Our target is the yippee-like protein of Plasmodium: MGRSFKVFLNNYVYSCSECGNHLSDPSELVSTSFRGRTGPAWLFSKVINVCEGQYEDRMMTTGQHTIVDIYCNNCRNNVGWKYEDSSEESQKYKKGKYILEKALLSFLVIDQRGKEHEFELKSSDCDF

Our starting design is a 63-residue minibinder: HPPSPSEQDEILREHLRRALRALDRKERRKRRSGASEEDLEAIRSLMEFIQRLLAELEAREQN

The two are predicted to dock like this:
């Protein structure tokens, strides 16, 4: 009931590419300028349907961060991480925000009858 | 330059354009393989729906 309401753009969803679970939507996207273990990664202000792993401190190119890996709560795949804290003041805007790895996502269009249509995401950053 | 559109909207427009290209390729491929008119109409209907969504987003960009 409440989980499906959070997707304000009723026509668009980012989903887990393995199982189709809804994870986020375009209105929550903050930045496409990140990288993870699978390549390009995107920063979102809100992600649903995930479980958190153990907190850990990780040194990244932008300094020390406290993060927690996140997993799809349906298929259990690791889909990214959540920033819990950042040591550098310029990086604190990430606190409470989520990374989803682009390679692990699909884009869904939901039609007027409620049917979901899945499309692969292609990296536009790499088309040159 | 005018104020840039939100990164969210530009990325969304890009997703919709890619979806339309993918559906166009699918429709042409299925036509060549002899797919039923019902199957082809379903693809075209989805393309028209997505075209309308894209047009609405492009209209918002003007503001």
């Amino acid at each position: 009931m409440g989980r499906s309401f959070k997707v304000f753009l009723n026509n668009y969803v980012y989903s887990c590419s393995e199982c189709g679970n809804h994870l986020s939507d375009p209105s929550e996207l903050v930045s496409t300028s990140f990288r993870g273990r699978t390549g390009p990664a995107w920063l979102f202000s809100k992600v649903i349907n995930v479980c958190e792993g153990q907190y850990e401190d990780r040194m990244m190119t932008t300094g020390q961060h406290t993060i927690v890996d996140i997993y799809c709560n349906n298929c259990r795949n690791n889909v990214g991480w959540k920033y819990e804290d950042s040591s550098e003041e310029s990086q604190k805007y990430k606190k409470g925000k989520y990374i989803l790895e682009k390679a692990l996502l699909s884009f869904l269009v939901i039609d007027q009858r409620g049917k979901e249509h899945e499309f692969e995401l292609k990296s536009s950053d790499c088309d040159f | 330059h005018p104020p840039s559109p939100s990164e969210q909207d530009e990325i969304l427009r890009e997703h919709l354009r890619r979806a339309l290209r993918a559906l166009d390729r699918k429709e042409r491929r299925k036509r060549r393989s002899g797919a039923s008119e019902e199957d082809l109409e379903a693809i075209r209907s989805l393309m028209e729906f997505i075209q309308r969504l894209l047009a609405e987003l492009e209209a918002r960009e003007q503001n």

The site centres on a hydrophobic surface formed by the target's Tyr12, Phe107, Val109 and Phe119. Two binder helices cover it, and the first also reaches target Tyr14, Leu29 and Trp42. All the structures and effects we will discuss are model predictions, untested by experiment. Each mutant is made from, and compared with, the best design so far, which we call the baseline.

We begin with Leu16Tyr/Leu53Trp. Leu16, in the first helix, rests on target Tyr12 and Phe107, and Leu53, in the second, on target Asn11 and Tyr12. Computed binding drops steeply, and no reliable bound arrangement emerges. The larger rings may not fit, though we cannot separate their effects.

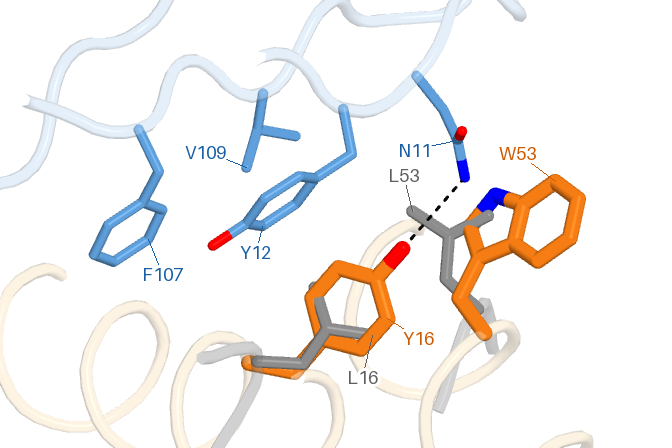
Leu16Tyr/Leu53Trp, with old side chains gray, new ones orange, and target Asn11, Tyr12, Phe107 and Val109 blue. Here and below, any dashes link polar atoms that lie close in one sampled model; only those that persist from model to model count as bonds in the text.

Next comes Arg18Lys/Arg52Lys. Arg18 hydrogen-bonds to the backbone of target Lys122 and lies near the like-charged target Lys102, while Arg52 grazes target Gln112. Predicted binding holds level, so the baseline stays. Lys18 only brushes target Leu121 and Lys52 makes no lasting contact, suggesting that the hydrogen bond matters little.

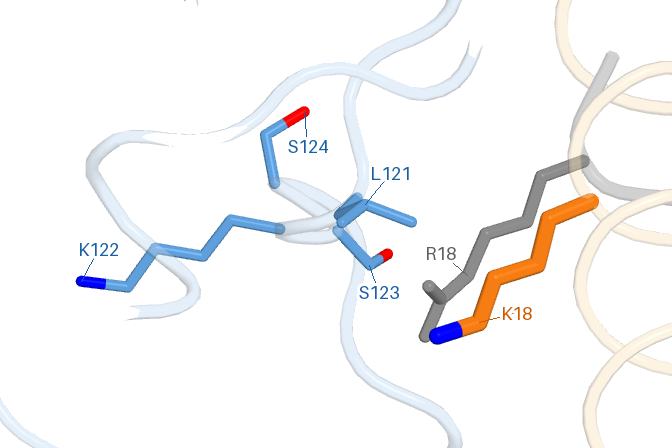
Arg18Lys beside target Leu121 through Ser124.

In Pro3Leu/His15Asn, the proline sits in the binder's opening loop without a steady partner, while the histidine hydrogen-bonds to target Tyr14 and touches Trp42, Phe107 and Leu121. This mutant is predicted to bind more tightly and becomes the baseline. Leu3 lies against target Leu29, Val30 and Ser31, with a backbone-to-backbone hydrogen bond to Val30. Asn15 keeps the Tyr14 bond, and binder Arg18 leaves target Lys102. Unlike proline, leucine has a backbone NH to donate, which may help anchor the loop, but either mutation could contribute.

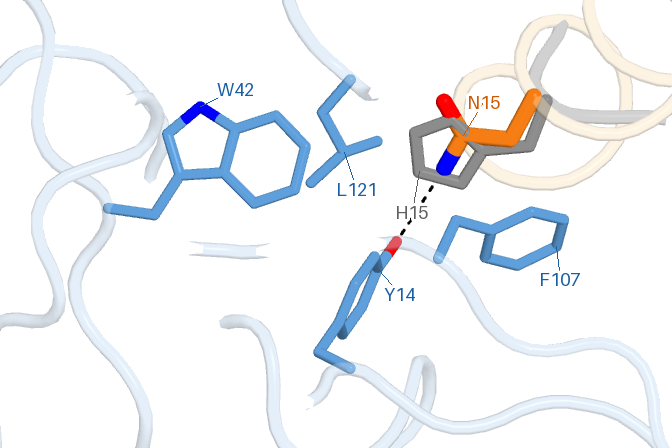
His15Asn among target Tyr14, Trp42, Phe107 and Leu121.

Now take Ala19Ser/Arg60Thr. Ala19 sits on target Phe119, and Arg60, late in the second helix, has no stable contact. Computed binding is essentially unchanged, and neither mutation is kept. Ser19 still meets Phe119, probably because it is nearly as small as alanine.

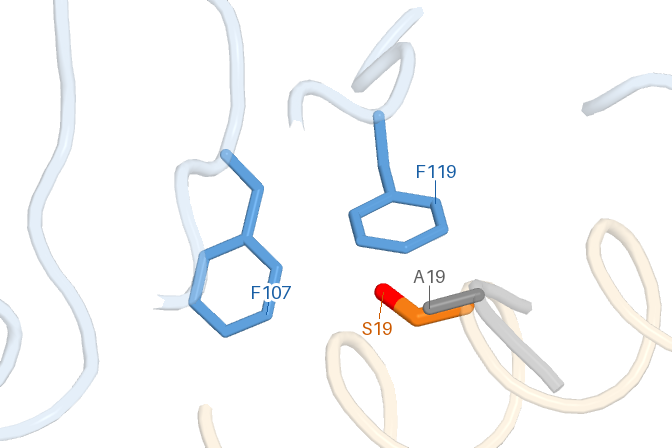
Ala19Ser with target Phe107 and Phe119.

Ile11Leu/Arg18Ala replaces an isoleucine resting on target Leu29 and an arginine now skimming target Glu120 through Lys122. Predicted binding is similar, and the baseline stands. Leu11 shifts to target Trp42, Ser123 and Ser124, while binder Asn15 trades its bond to target Tyr14 for one to the Lys122 backbone. Gains and losses may cancel.

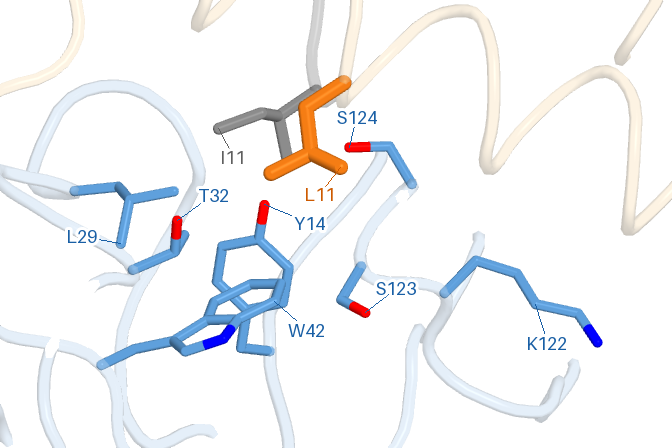
Ile11Leu amid target Leu29, Trp42, Ser123 and Ser124.

With Leu12Tyr/Glu56Asp, we change a leucine nestled against target Tyr12, Pro26 and Phe107, and a glutamate with no regular partner. The mutant is predicted to bind far more weakly. The new tyrosine reaches target Leu9 but loses Phe107, and binder Leu16, Ile50 and Leu53 each lose an aromatic partner. Its bulk plausibly disturbs the seating of both helices, although it is not tested alone.

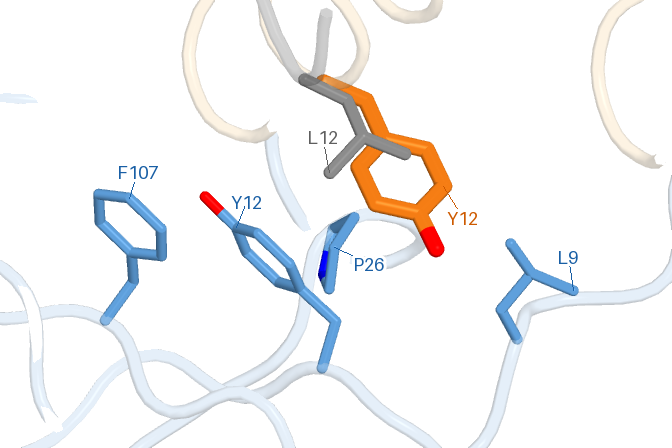
Binder Leu12Tyr against target Leu9, Tyr12, Pro26 and Phe107.

In His1Phe/Asn15Ser, the terminal histidine grazes target Val30, and the asparagine bonds to target Tyr14 and touches Phe107. Computed binding hardly moves, so we keep the baseline. Phe1 finds target Tyr93, while Ser15 loses the hydrogen bond. Either that bond is dispensable or the new contact compensates.

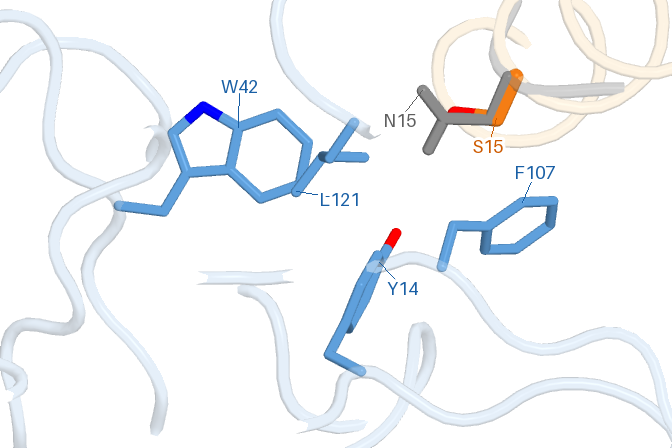
Asn15Ser with target Tyr14, Trp42, Phe107 and Leu121.

Consider Ala19Lys/Leu53Tyr, where the alanine faces target Phe119 and the leucine target Asn11 and Tyr12. Computed binding goes down sharply. The binder has no trustworthy placement, so contacts cannot tell us why. Burying a charge at 19 or crowding position 53 could each be responsible.

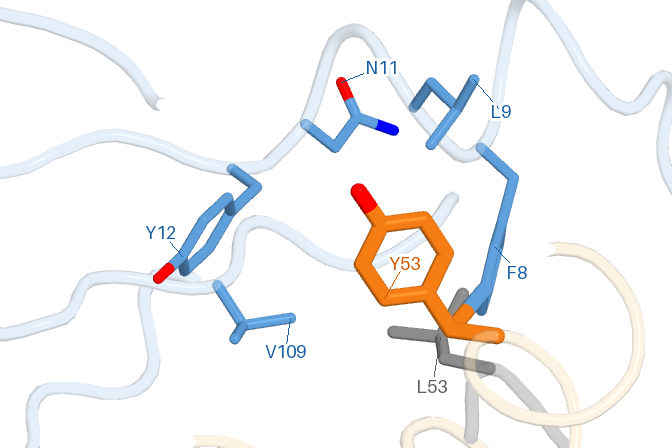
Leu53Tyr near target Phe8, Leu9, Asn11 and Tyr12.

Ile11Tyr/Ile50Leu alters both helices: Ile11 touches target Leu29, and Ile50 target Val109 and Phe119. The mutant is predicted to bind about as tightly and is set aside. Tyr11 keeps Leu29 and hydrogen-bonds to target Thr32, while binder Leu50 and Phe49 lose Val109. Position 11 apparently has room for a ring.

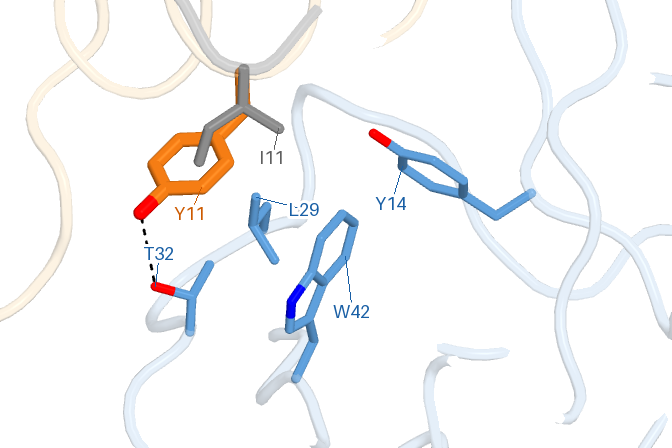
Ile11Tyr beside target Leu29, Thr32 and Trp42.

His1Val/Leu3Met returns us to the loop, where His1 brushes target Val30 and Leu3 lies along target Leu29 through Ser31. Predicted binding is about the same, and the baseline remains. Met3 reproduces leucine's contacts, backbone bond included, so either hydrophobic side chain seems to serve.

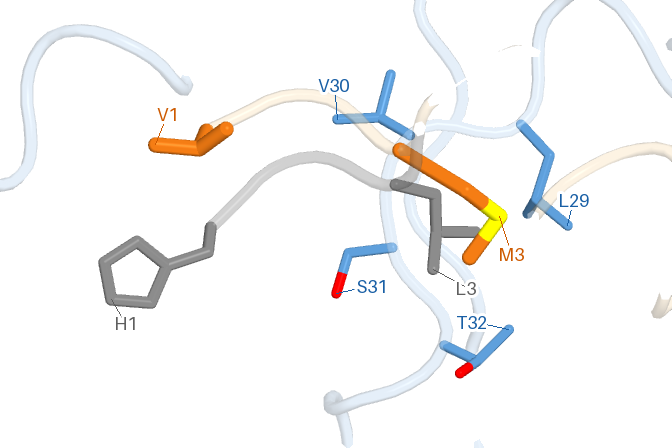
His1Val/Leu3Met along target Leu29 through Thr32.

In Leu16Gln/Leu46Tyr, the first leucine covers target Tyr12 and Phe107, and the second meets target His117. Predicted binding is much weaker. The binder settles differently, with Gln16 on target Cys126 and Tyr46 on target Phe107, Phe119 and Cys126. A polar amide may suit the hydrophobic centre poorly, or the tyrosine may favor another arrangement.

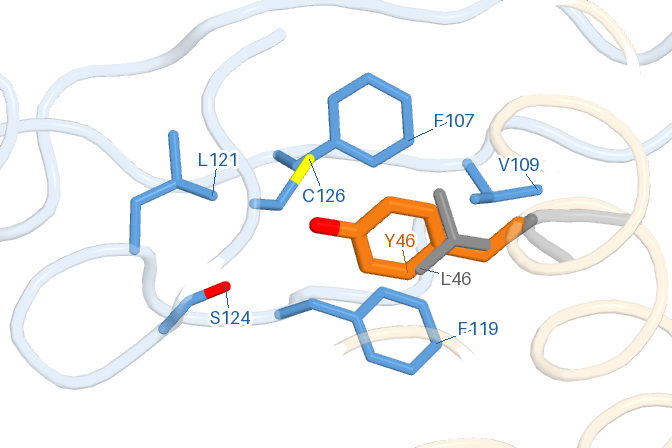
Leu46Tyr, with the old binder overlaid on the new pose, near target Phe107, Phe119 and Cys126.

Gln8Arg/Ile11Val lies early in the first helix. Gln8 hydrogen-bonds to the backbone of target Ser27 and Leu29, and Ile11 leans on that same leucine. Computed binding goes up, giving us a new baseline. Arg8 packs against Ser27 and Leu29 without those bonds, Val11 touches target Leu29 and Trp42, and binder Pro2 gains target Tyr93. Better packing may explain the gain, which belongs to the pair.

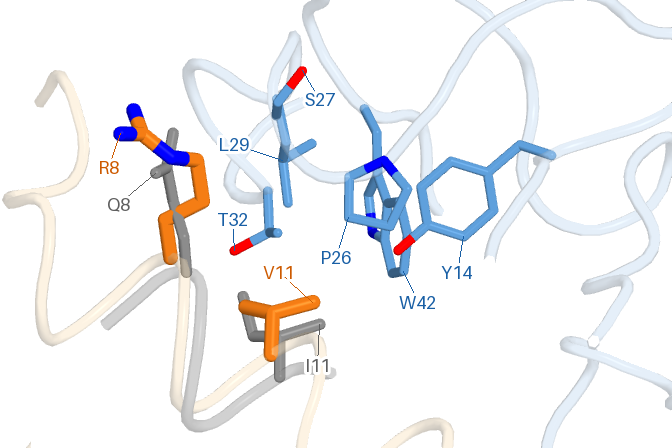
Gln8Arg/Ile11Val with target Ser27, Leu29 and Trp42.

Next is Pro2Ile/Arg18Asp. Pro2 contacts target Val30 and Tyr93, while Arg18 now bonds to the backbone of target Leu121 and Lys122 and touches Ser123. Computed binding stays level, and neither mutation is adopted. Ile2 keeps proline's partners and Asp18 disengages, again suggesting that the arginine's bonds add little.

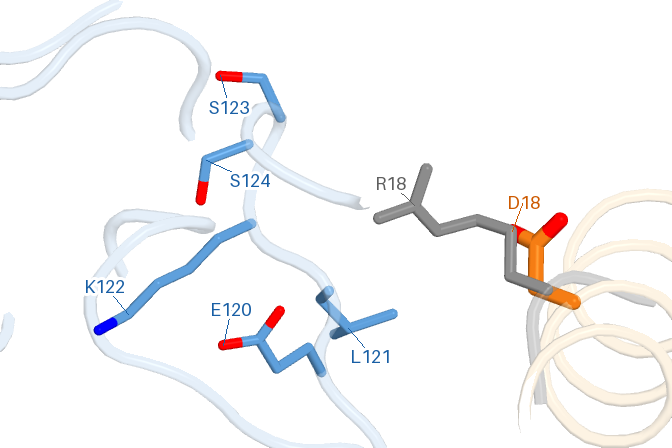
Arg18Asp beside target Glu120 through Ser124.

Pro2Ile/Glu14Arg pairs the same loop mutation with one at a glutamate lacking steady contacts. Predicted binding matches the baseline, which we retain. Ile2 again meets target Val30 and Tyr93, and Arg14 only skims target Cys126 and Asp127, perhaps too lightly for charge attraction to help.

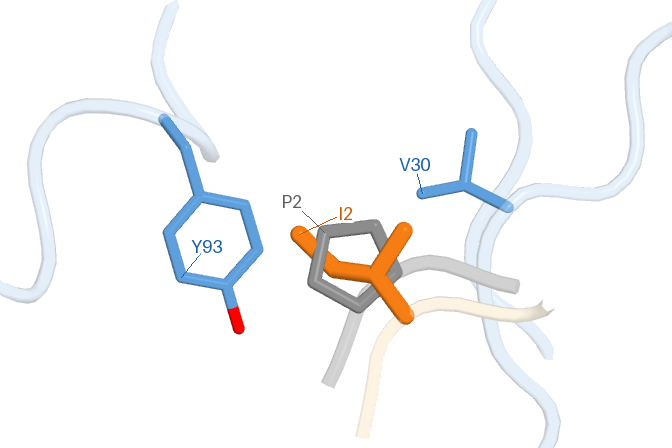
Pro2Ile with target Val30 and Tyr93.

Ser4Thr/Arg18Asp changes an unengaged loop serine and the arginine bonded to target Leu121 and Lys122. Computed binding shows no real shift, so the baseline holds. Thr4 stays free and Asp18 just grazes Lys122, so both positions look permissive.

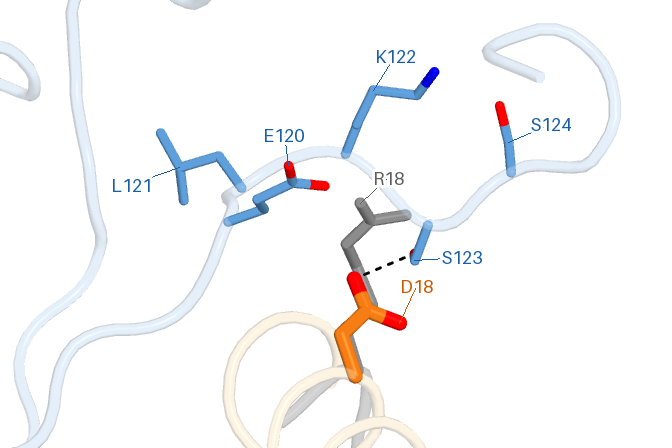
Arg18Asp near target Leu121, Lys122 and Ser123.

In His1Lys/Arg8Val, the histidine brushes target Ser31 and Tyr93, and the arginine rests on target Ser27 and Leu29. The mutant is predicted to bind comparably and is not kept. Both new residues make only glancing contacts, which suggests that arginine itself is not essential at position 8.

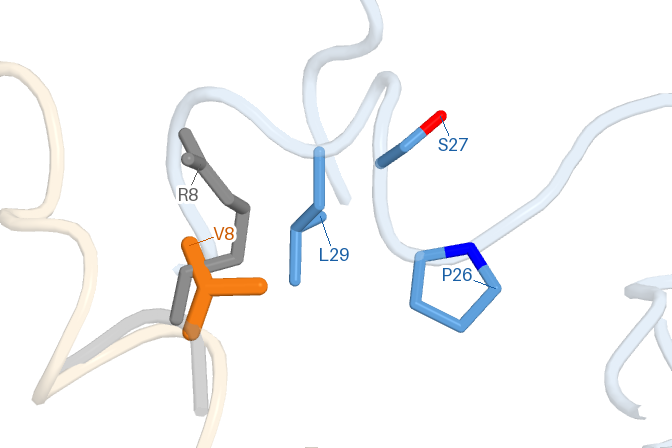
Arg8Val with target Pro26, Ser27 and Leu29.

The best design therefore carries Pro3Leu/Gln8Arg/Ile11Val/His15Asn and is predicted to bind far more tightly than the start, with a confidently modelled interface: HPLSPSERDEVLRENLRRALRALDRKERRKRRSGASEEDLEAIRSLMEFIQRLLAELEAREQN

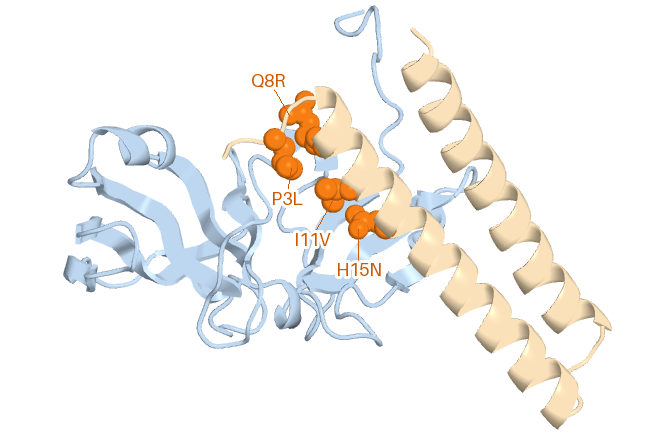
The final complex, with the target pale blue, the binder pale orange and the mutated side chains as orange spheres.

So what does this target want? The predictions favor leucines at binder positions 12, 16 and 53 around target Tyr12 and Phe107, and a small residue at 19 against target Phe119. Binder Leu23, Leu46, Phe49 and Ile50 complete the hydrophobic face. They also favor leucine or methionine at 3, with its backbone bonded to target Val30, a compact polar residue at 15, and valine at 11, which arrives together with arginine at 8. Positions 1, 2, 8, 11 and 18 tolerate variety.

The predictions argue against aromatic rings at 12, 16, 46 or 53, glutamine at 16 and lysine at 19, though each appears only in a double mutant. They favor keeping the centre snug and nonpolar, and seeking gains where the loop and first helix meet target Leu29, Val30 and Trp42.